The binder covered a surface of the lipoyl-binding domain of glycine cleavage system H protein from Thermoanaerobacter sp., where strands bearing valines, a tyrosine and several acidic side chains lay among loops and short helical segments. All structures and binding outcomes described here were computed rather than measured.

Target sequence: KAYIGITDYAQHSLGNIVYIELPEVGAELSAGDVLGVVESVKAASDVYTPVDGKVLEVNNAIVDDPSLVNNDPYGSWMALVE

Starting antibody Fv: VH: QVQLQESGPGLVKPSETLSLTCTVSGFSITRYILHWVRQAPGKGLEWLGVIVVNGFTSYNTPFTSRLTISVDTSKNQFSLKLSSVTAADTAVYYCARSSQFAILHWGQGTLVTVSS VL: EIVLTQSPDFQSVTPKEKVTITCRASQSIGSRLHWYQQKPDQSPKLLIKHASKLESGIPSRFSGSGSGTDFTLTINSLEAEDAATYYCQQRMTPRRTFGQGTKLEIK

Predicted complex (target, then binder):
Amino acid sequence: KAYIGITDYAQHSLGNIVYIELPEVGAELSAGDVLGVVESVKAASDVYTPVDGKVLEVNNAIVDDPSLVNNDPYGSWMALVE
Amino acid sequence: QVQLQESGPGLVKPSETLSLTCTVSGFSITRYILHWVRQAPGKGLEWLGVIVVNGFTSYNTPFTSRLTISVDTSKNQFSLKLSSVTAADTAVYYCARSSQFAILHWGQGTLVTVSS
Amino acid sequence: EIVLTQSPDFQSVTPKEKVTITCRASQSIGSRLHWYQQKPDQSPKLLIKHASKLESGIPSRFSGSGSGTDFTLTINSLEAEDAATYYCQQRMTPRRTFGQGTKLEIK
Repeated sequence: KAYIGITDYAQHSLGNIVYIELPEVGAELSAGDVLGVVESVKAASDVYTPVDGKVLEVNNAIVDDPSLVNNDPYGSWMALVE
Repeated sequence: QVQLQESGPGLVKPSETLSLTCTVSGFSITRYILHWVRQAPGKGLEWLGVIVVNGFTSYNTPFTSRLTISVDTSKNQFSLKLSSVTAADTAVYYCARSSQFAILHWGQGTLVTVSS
Repeated sequence: EIVLTQSPDFQSVTPKEKVTITCRASQSIGSRLHWYQQKPDQSPKLLIKHASKLESGIPSRFSGSGSGTDFTLTINSLEAEDAATYYCQQRMTPRRTFGQGTKLEIK
């Protein structure tokens, strides 16, 4: 099991985050697939999975409140992949 | 099953406000980017704007002074108001939702005619 | 503002031919481009996402390629049912603007 996090993304400055889209639980991913999209008022940025695997969980807290990414990068995991 | 359905008057007088509602089923609007797109007869697709339930909106530049997109989470609906309409606003209006990072789910569209 | 310019505006095509439609972005958008098909009196239908990922249920004769500013939609063996207008759309910014469209008709 591996948590894939927004911290892999946090190296890119996008300004205030307004929307995050995550994969569906149960989705089968291949390394290099788009795992999620992080949108700011300026631009969208893609997050890619580094591993193959099935999505077991997604972090709905950051979907419900995207500002958590700006305020708490350590709590900003995106998906748990087996 | 995900469905979106546009509703509202098919005829609007010039200078008045065009008002449409999109009623959705099969999903909660709180987790998705929601769009309005229109198409004038014989013309291409024209993206109007988006809303996210947290209050974020982004409107296409020509519409920033006339367009309001809003959401009513209790009714699972979102709406469009376009003020001060002219004949140029005659179009088929679509509501739509993103899925898996692209616009996948579209309503069937509703024609709104602006005429005296 | 990101402008998408499609080419050609219109093309008359023969079944079984390979058809190529281009979309050029006014600035780099990476792979943040989607392709839609629209038949008369129908809502648009998603074909390709992320420049090259075929949407579920779309026939494999459709493919997409490109990144940055230059993108291509290819139909490898045209079927009569592929007569439609095709639109590219960018998602680099919150504005999800479309190209002007390319209409394909069957000879």

Residues were numbered sequentially along each chain. Each variant was made from the running best, initially the starting design, and compared with it.

Light-chain p.Arg96Leu was predicted to be highly detrimental to binding. In CDR-L3, the arginine had formed a salt bridge with target Glu39. Leucine offered that carboxylate neither a charge nor a hydrogen bond, and the variant could not be placed reliably on the target.

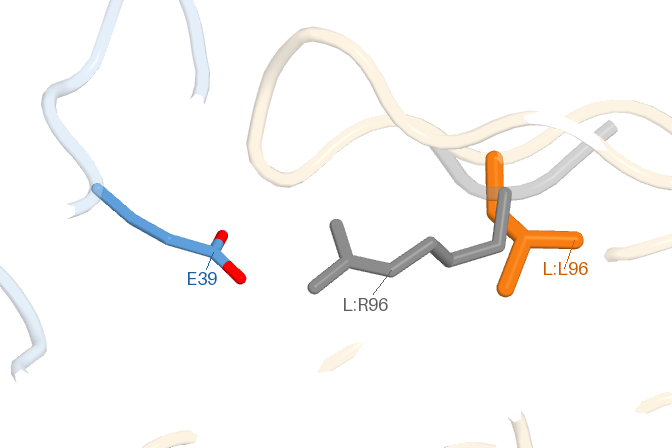
Light-chain p.Arg96Leu laid onto the earlier pose, with the old side chain gray, the new one orange and target Glu39 blue. The close-ups each come from a single predicted structure, whose polar contacts are dashed; a bond that most other predictions lack is treated as absent in the text.

Adding heavy-chain p.Phe101Arg was expected to make binding much weaker. This CDR-H3 phenylalanine had rested against target Glu21, Val34, Leu35, Gly36 and Val37, while its backbone hydrogen-bonded to Glu21. Arginine gave no dependable complex, probably because a charged group suited this largely nonpolar patch poorly.

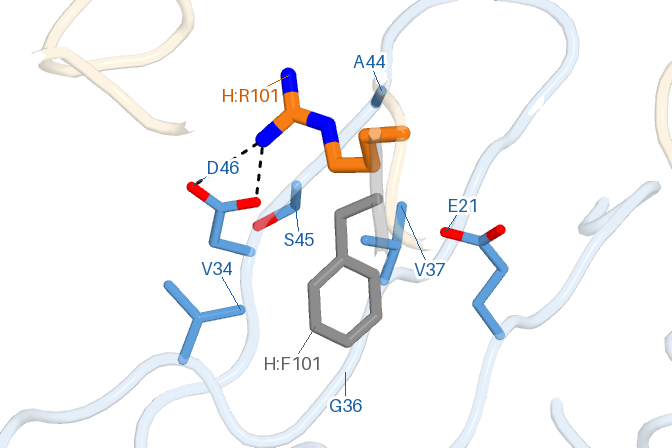
Heavy-chain p.Phe101Arg with target Glu21, Val34, Gly36, Val37 and Asp46.

What light-chain p.Arg91Tyr did was sharply reduce predicted binding. The arginine, also in CDR-L3, had made a salt bridge with target Asp46. Tyrosine could donate a hydrogen bond but could not replace the charge, and the binding geometry became uncertain.

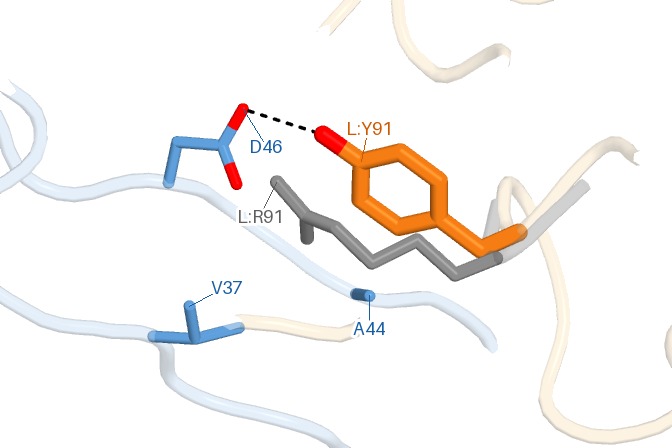
Light-chain p.Arg91Tyr with target Val37, Ala44 and Asp46.

With heavy-chain p.Ile33Ala, predicted affinity increased, and this variant became the running best. Like isoleucine, the CDR-H1 alanine lay against target Tyr19 and hydrogen-bonded to it through the backbone. Heavy-chain Val53 gained contact with target Pro66, although hydrogen bonds from heavy-chain Arg31 to target Asn60 and from heavy-chain Asn54 to the target Val18 backbone disappeared. The smaller side chain may have let the loops settle more comfortably around the tyrosine.

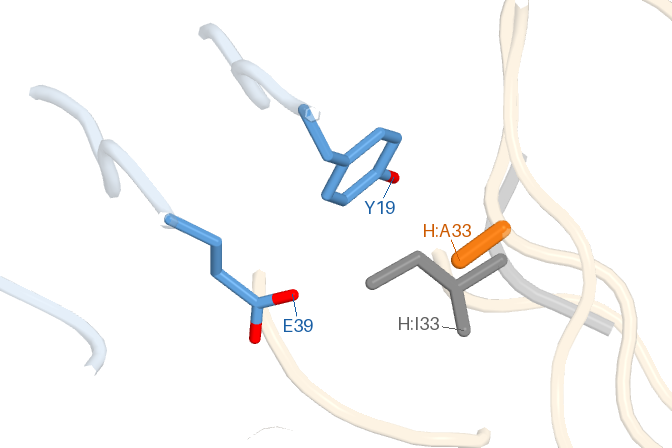
Heavy-chain p.Ile33Ala with target Tyr19 and Glu39.

Heavy-chain p.Val53Leu disfavored complex formation in the model. The CDR-H2 valine had sat against target Pro66, whereas leucine only grazed target Asp64. Light-chain Arg32 also lost a hydrogen bond to the target Ala44 backbone. Since both side chains were hydrophobic, shape was the likely difference.

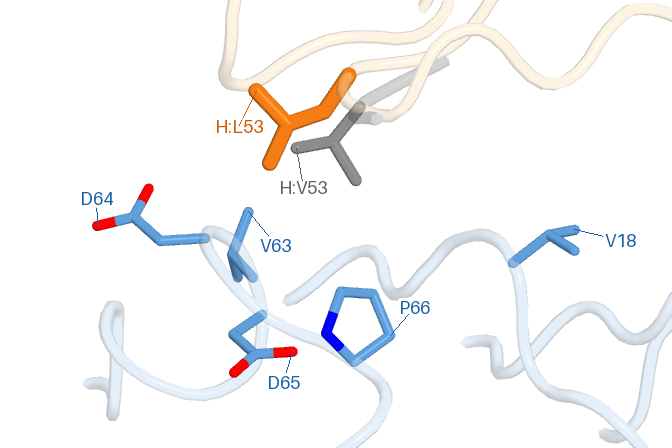
Heavy-chain p.Val53Leu with target Val63, Asp64 and Pro66.

Introduced into the running best, light-chain p.Pro94Trp produced a loss in predicted binding. The CDR-L3 proline had contacted target Val41; tryptophan reached target Val18, Tyr19 and Glu39 and hydrogen-bonded to the Ser40 backbone. Light-chain Arg91 gained contact with target Val37, but the backbone hydrogen bond between light-chain Met92 and target Ala44 was lost. Accommodating the large ring may have cost more than its contacts returned.

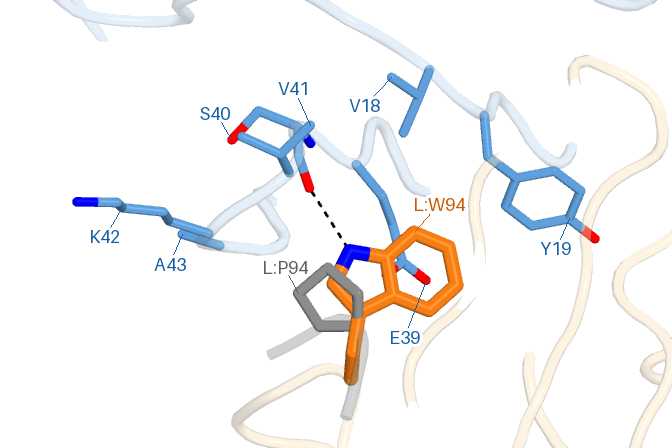
Light-chain p.Pro94Trp with target Val18, Tyr19, Glu39, Ser40 and Val41.

For computed binding, light-chain p.Arg91Met was detrimental. The salt bridge to target Asp46 gave way to a marginal contact with target Ala44. Light-chain Arg32 gained contacts with target Ser45 and Asp46, but these apparently did not replace the charge pair.

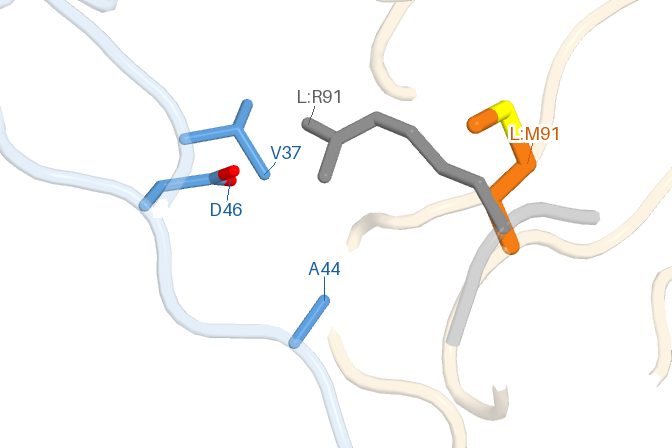
Light-chain p.Arg91Met with target Val37, Ala44 and Asp46.

Adding heavy-chain p.Arg31Leu was predicted to weaken binding greatly. The CDR-H1 arginine had lain against target Asn60 and Val63 and formed a salt bridge with Asp64. Leucine could supply packing but no charge, which may explain why no convincing complex emerged.

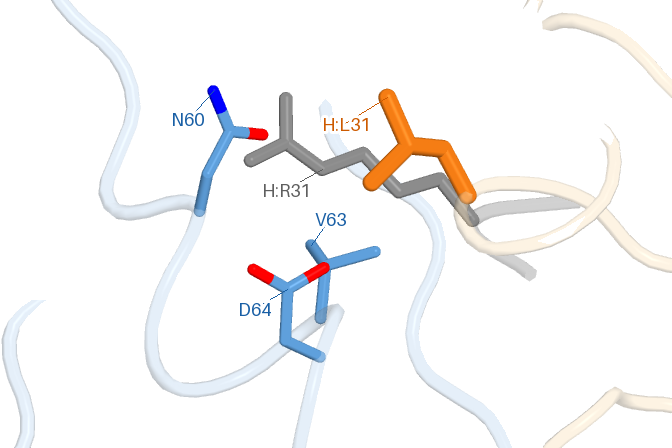
Heavy-chain p.Arg31Leu laid onto the earlier pose, with target Asn60, Val63 and Asp64.

The effect of heavy-chain p.Phe101Leu was to reduce modelled binding severely. The phenylalanine had covered target Glu21, Leu22 and the stretch from Val34 to Val37, whereas leucine left the binder without a reliable placement. Hydrophobicity alone thus seemed insufficient, and the broad, flat ring probably mattered.

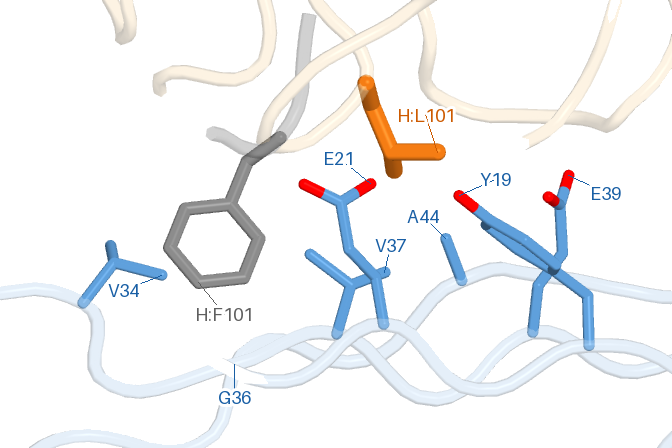
Heavy-chain p.Phe101Leu with target Glu21, Val34, Gly36 and Val37.

With light-chain p.Thr93Ser, expected affinity decreased greatly. The CDR-L3 threonine had only brushed target Lys42 and Ala43, and serine brushed these and Ala44. Heavy-chain Asn54 regained its hydrogen bond to target Val18, while heavy-chain Val53 lost target Pro66 and light-chain Arg32 lost its bond to target Ala44. The contacts at the substituted position did not explain so large an effect.

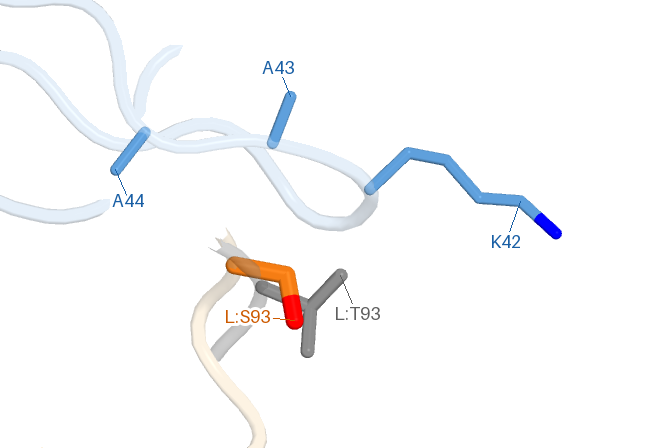
Light-chain p.Thr93Ser with target Lys42, Ala43 and Ala44.

Heavy-chain p.Tyr32Phe left predicted complex formation essentially unaffected and was not retained. The CDR-H1 tyrosine had made glancing contact with target Tyr19 and Glu24, and phenylalanine with Tyr19 alone. The hydroxyl therefore appeared to contribute little.

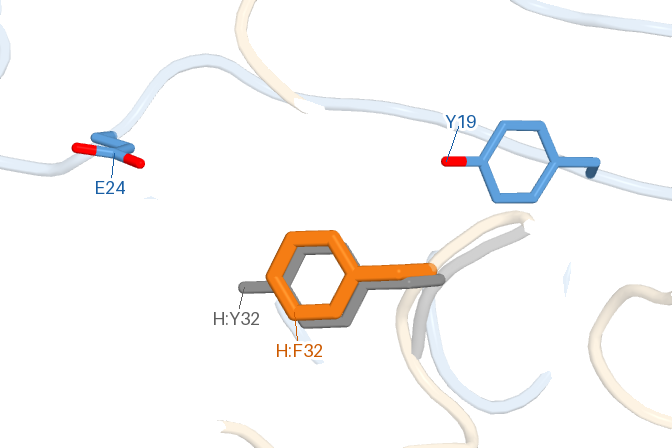
Heavy-chain p.Tyr32Phe with target Tyr19 and Glu24.

Introduced into the running best, light-chain p.Pro94Leu produced a gain in predicted binding and was carried forward alongside heavy-chain p.Ile33Ala. Packing moved from target Val41 to target Glu39, whose methylene groups offered a nonpolar surface. Unlike tryptophan, leucine preserved the neighboring backbone hydrogen bond to target Ala44, suggesting that it fitted without disturbing the loop.

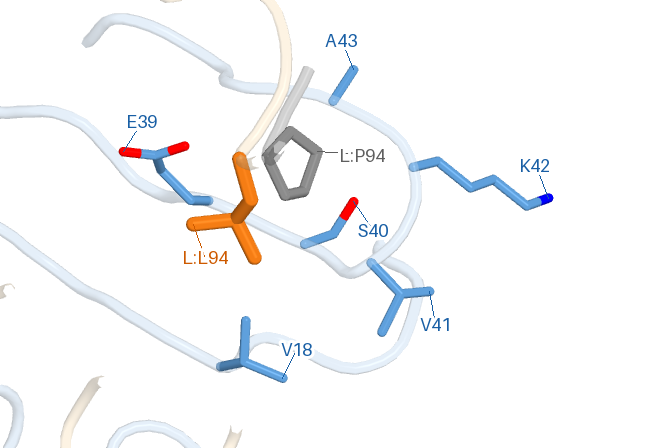
Light-chain p.Pro94Leu with target Glu39, Ser40 and Val41.

Light-chain p.Arg96Asn was strongly detrimental to modelled binding. Arginine had paired with target Glu39, but the shorter, neutral asparagine made no lasting target contact. Glu39 instead took a salt bridge from light-chain Arg91 and a backbone hydrogen bond from light-chain Leu94. These apparently failed to compensate, and heavy-chain Ser99 also lost its hydrogen bond to target Glu24, while heavy-chain Phe101 lost target Leu22 and Pro23.

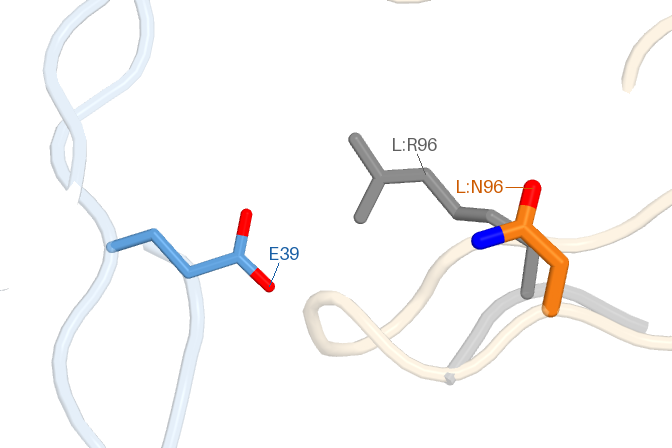
Light-chain p.Arg96Asn with target Glu39.

Adding light-chain p.Leu94Arg was expected to make binding far weaker. Where leucine had rested against target Glu39, arginine formed a salt bridge with it and contacted target Tyr19, but the binder shifted. Although the heavy-chain Gln100 backbone gained a hydrogen bond to target Glu24, heavy-chain Ala33 lost its packing and hydrogen bond with Tyr19, and heavy-chain Arg31 lost target Val63. An attractive local charge pair seemed to have come at the expense of the wider fit.

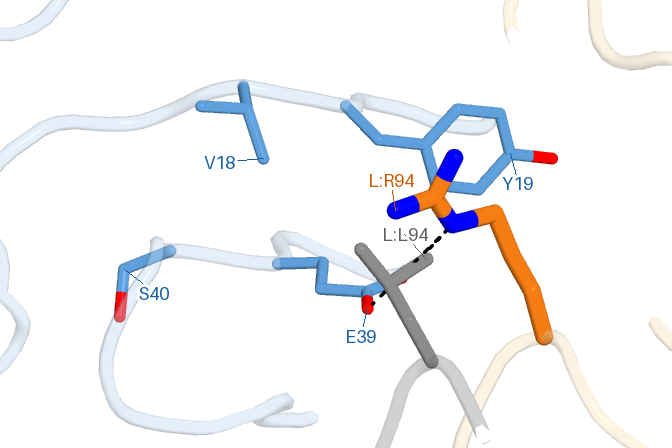
Light-chain p.Leu94Arg with target Val18, Tyr19, Glu39 and Ser40.

What light-chain p.Met92His did was leave computed binding about as it was, so methionine stayed. Histidine added contact with target Ala43 and kept the hydrogen bond to target Ala44. That bond joined backbone to backbone, which probably explained the tolerance for a different side chain.

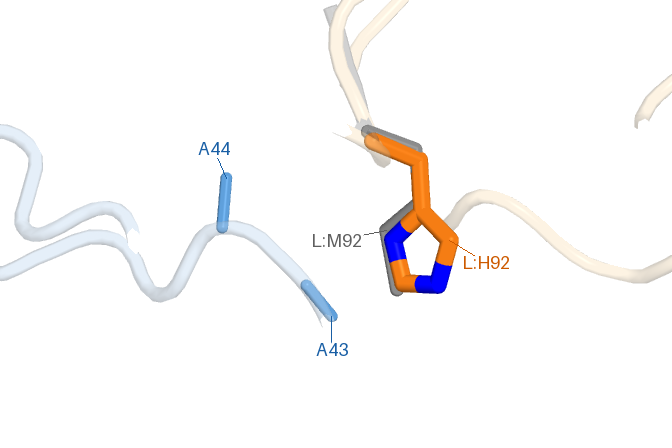
Light-chain p.Met92His with target Ala43 and Ala44.

With heavy-chain p.Val52Phe, predicted affinity decreased. The CDR-H2 valine had contacted target Tyr19, and phenylalanine added target Val18, while light-chain Leu94 gained target Val18 and Ser40. However, heavy-chain Ser99 lost its hydrogen bond to target Glu24 and heavy-chain Phe101 lost target Pro23, suggesting that the added bulk unsettled CDR-H3.

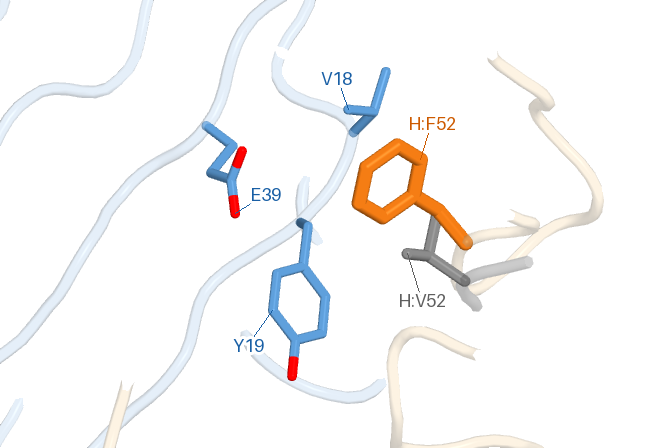
Heavy-chain p.Val52Phe with target Val18, Tyr19 and Glu39.

Light-chain p.Arg91Ala was predicted to disfavor complex formation strongly. Alanine had neither the reach nor the charge for the salt bridge to target Asp46, and no well-defined complex resulted. Together with the tyrosine and methionine variants, this pointed to a need for a long, positively charged side chain.

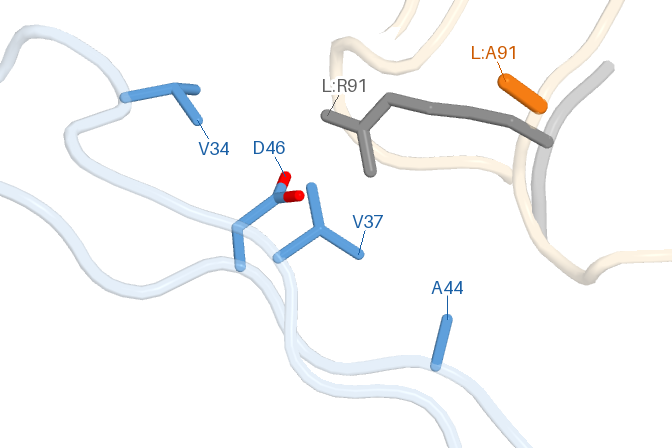
Light-chain p.Arg91Ala with target Val34, Val37, Ala44 and Asp46.

The best design overall was heavy-chain p.Ile33Ala + light-chain p.Pro94Leu. Its interface was modelled with confidence, and its predicted binding was far better than that of the starting design.

Final Fv: VH: QVQLQESGPGLVKPSETLSLTCTVSGFSITRYALHWVRQAPGKGLEWLGVIVVNGFTSYNTPFTSRLTISVDTSKNQFSLKLSSVTAADTAVYYCARSSQFAILHWGQGTLVTVSS VL: EIVLTQSPDFQSVTPKEKVTITCRASQSIGSRLHWYQQKPDQSPKLLIKHASKLESGIPSRFSGSGSGTDFTLTINSLEAEDAATYYCQQRMTLRRTFGQGTKLEIK

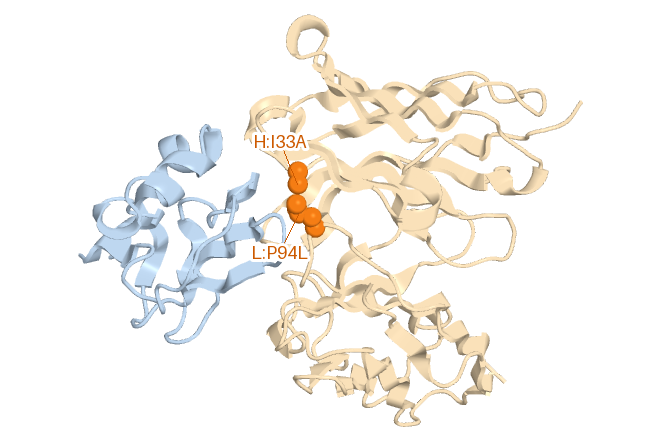
The whole final complex, with the target pale blue, the binder pale orange and the side chains of heavy-chain p.Ile33Ala + light-chain p.Pro94Leu as orange spheres.

The predictions favored an aromatic anchor supported by salt bridges. Heavy-chain Phe101 covered the target patch around Val34 to Val37, while heavy-chain Arg31, light-chain Arg91 and light-chain Arg96 paired with target Asp64, Asp46 and Glu39, respectively. Every replacement tried at these positions weakened predicted binding.

Around these anchors, the models preferred small to medium side chains: alanine at heavy-chain 33 and valine at heavy-chain 52 against target Tyr19, valine at heavy-chain 53 against target Pro66, and leucine at light-chain 94 against target Glu39. They also preferred threonine to serine at light-chain 93, for unclear reasons, whereas heavy-chain 32 and light-chain 92 each tolerated the substitution tried. The changes to avoid, by these predictions, were removing the arginine charges, replacing the phenylalanine ring, and introducing bulky or charged groups near target Tyr19 that gained local contacts while disrupting others.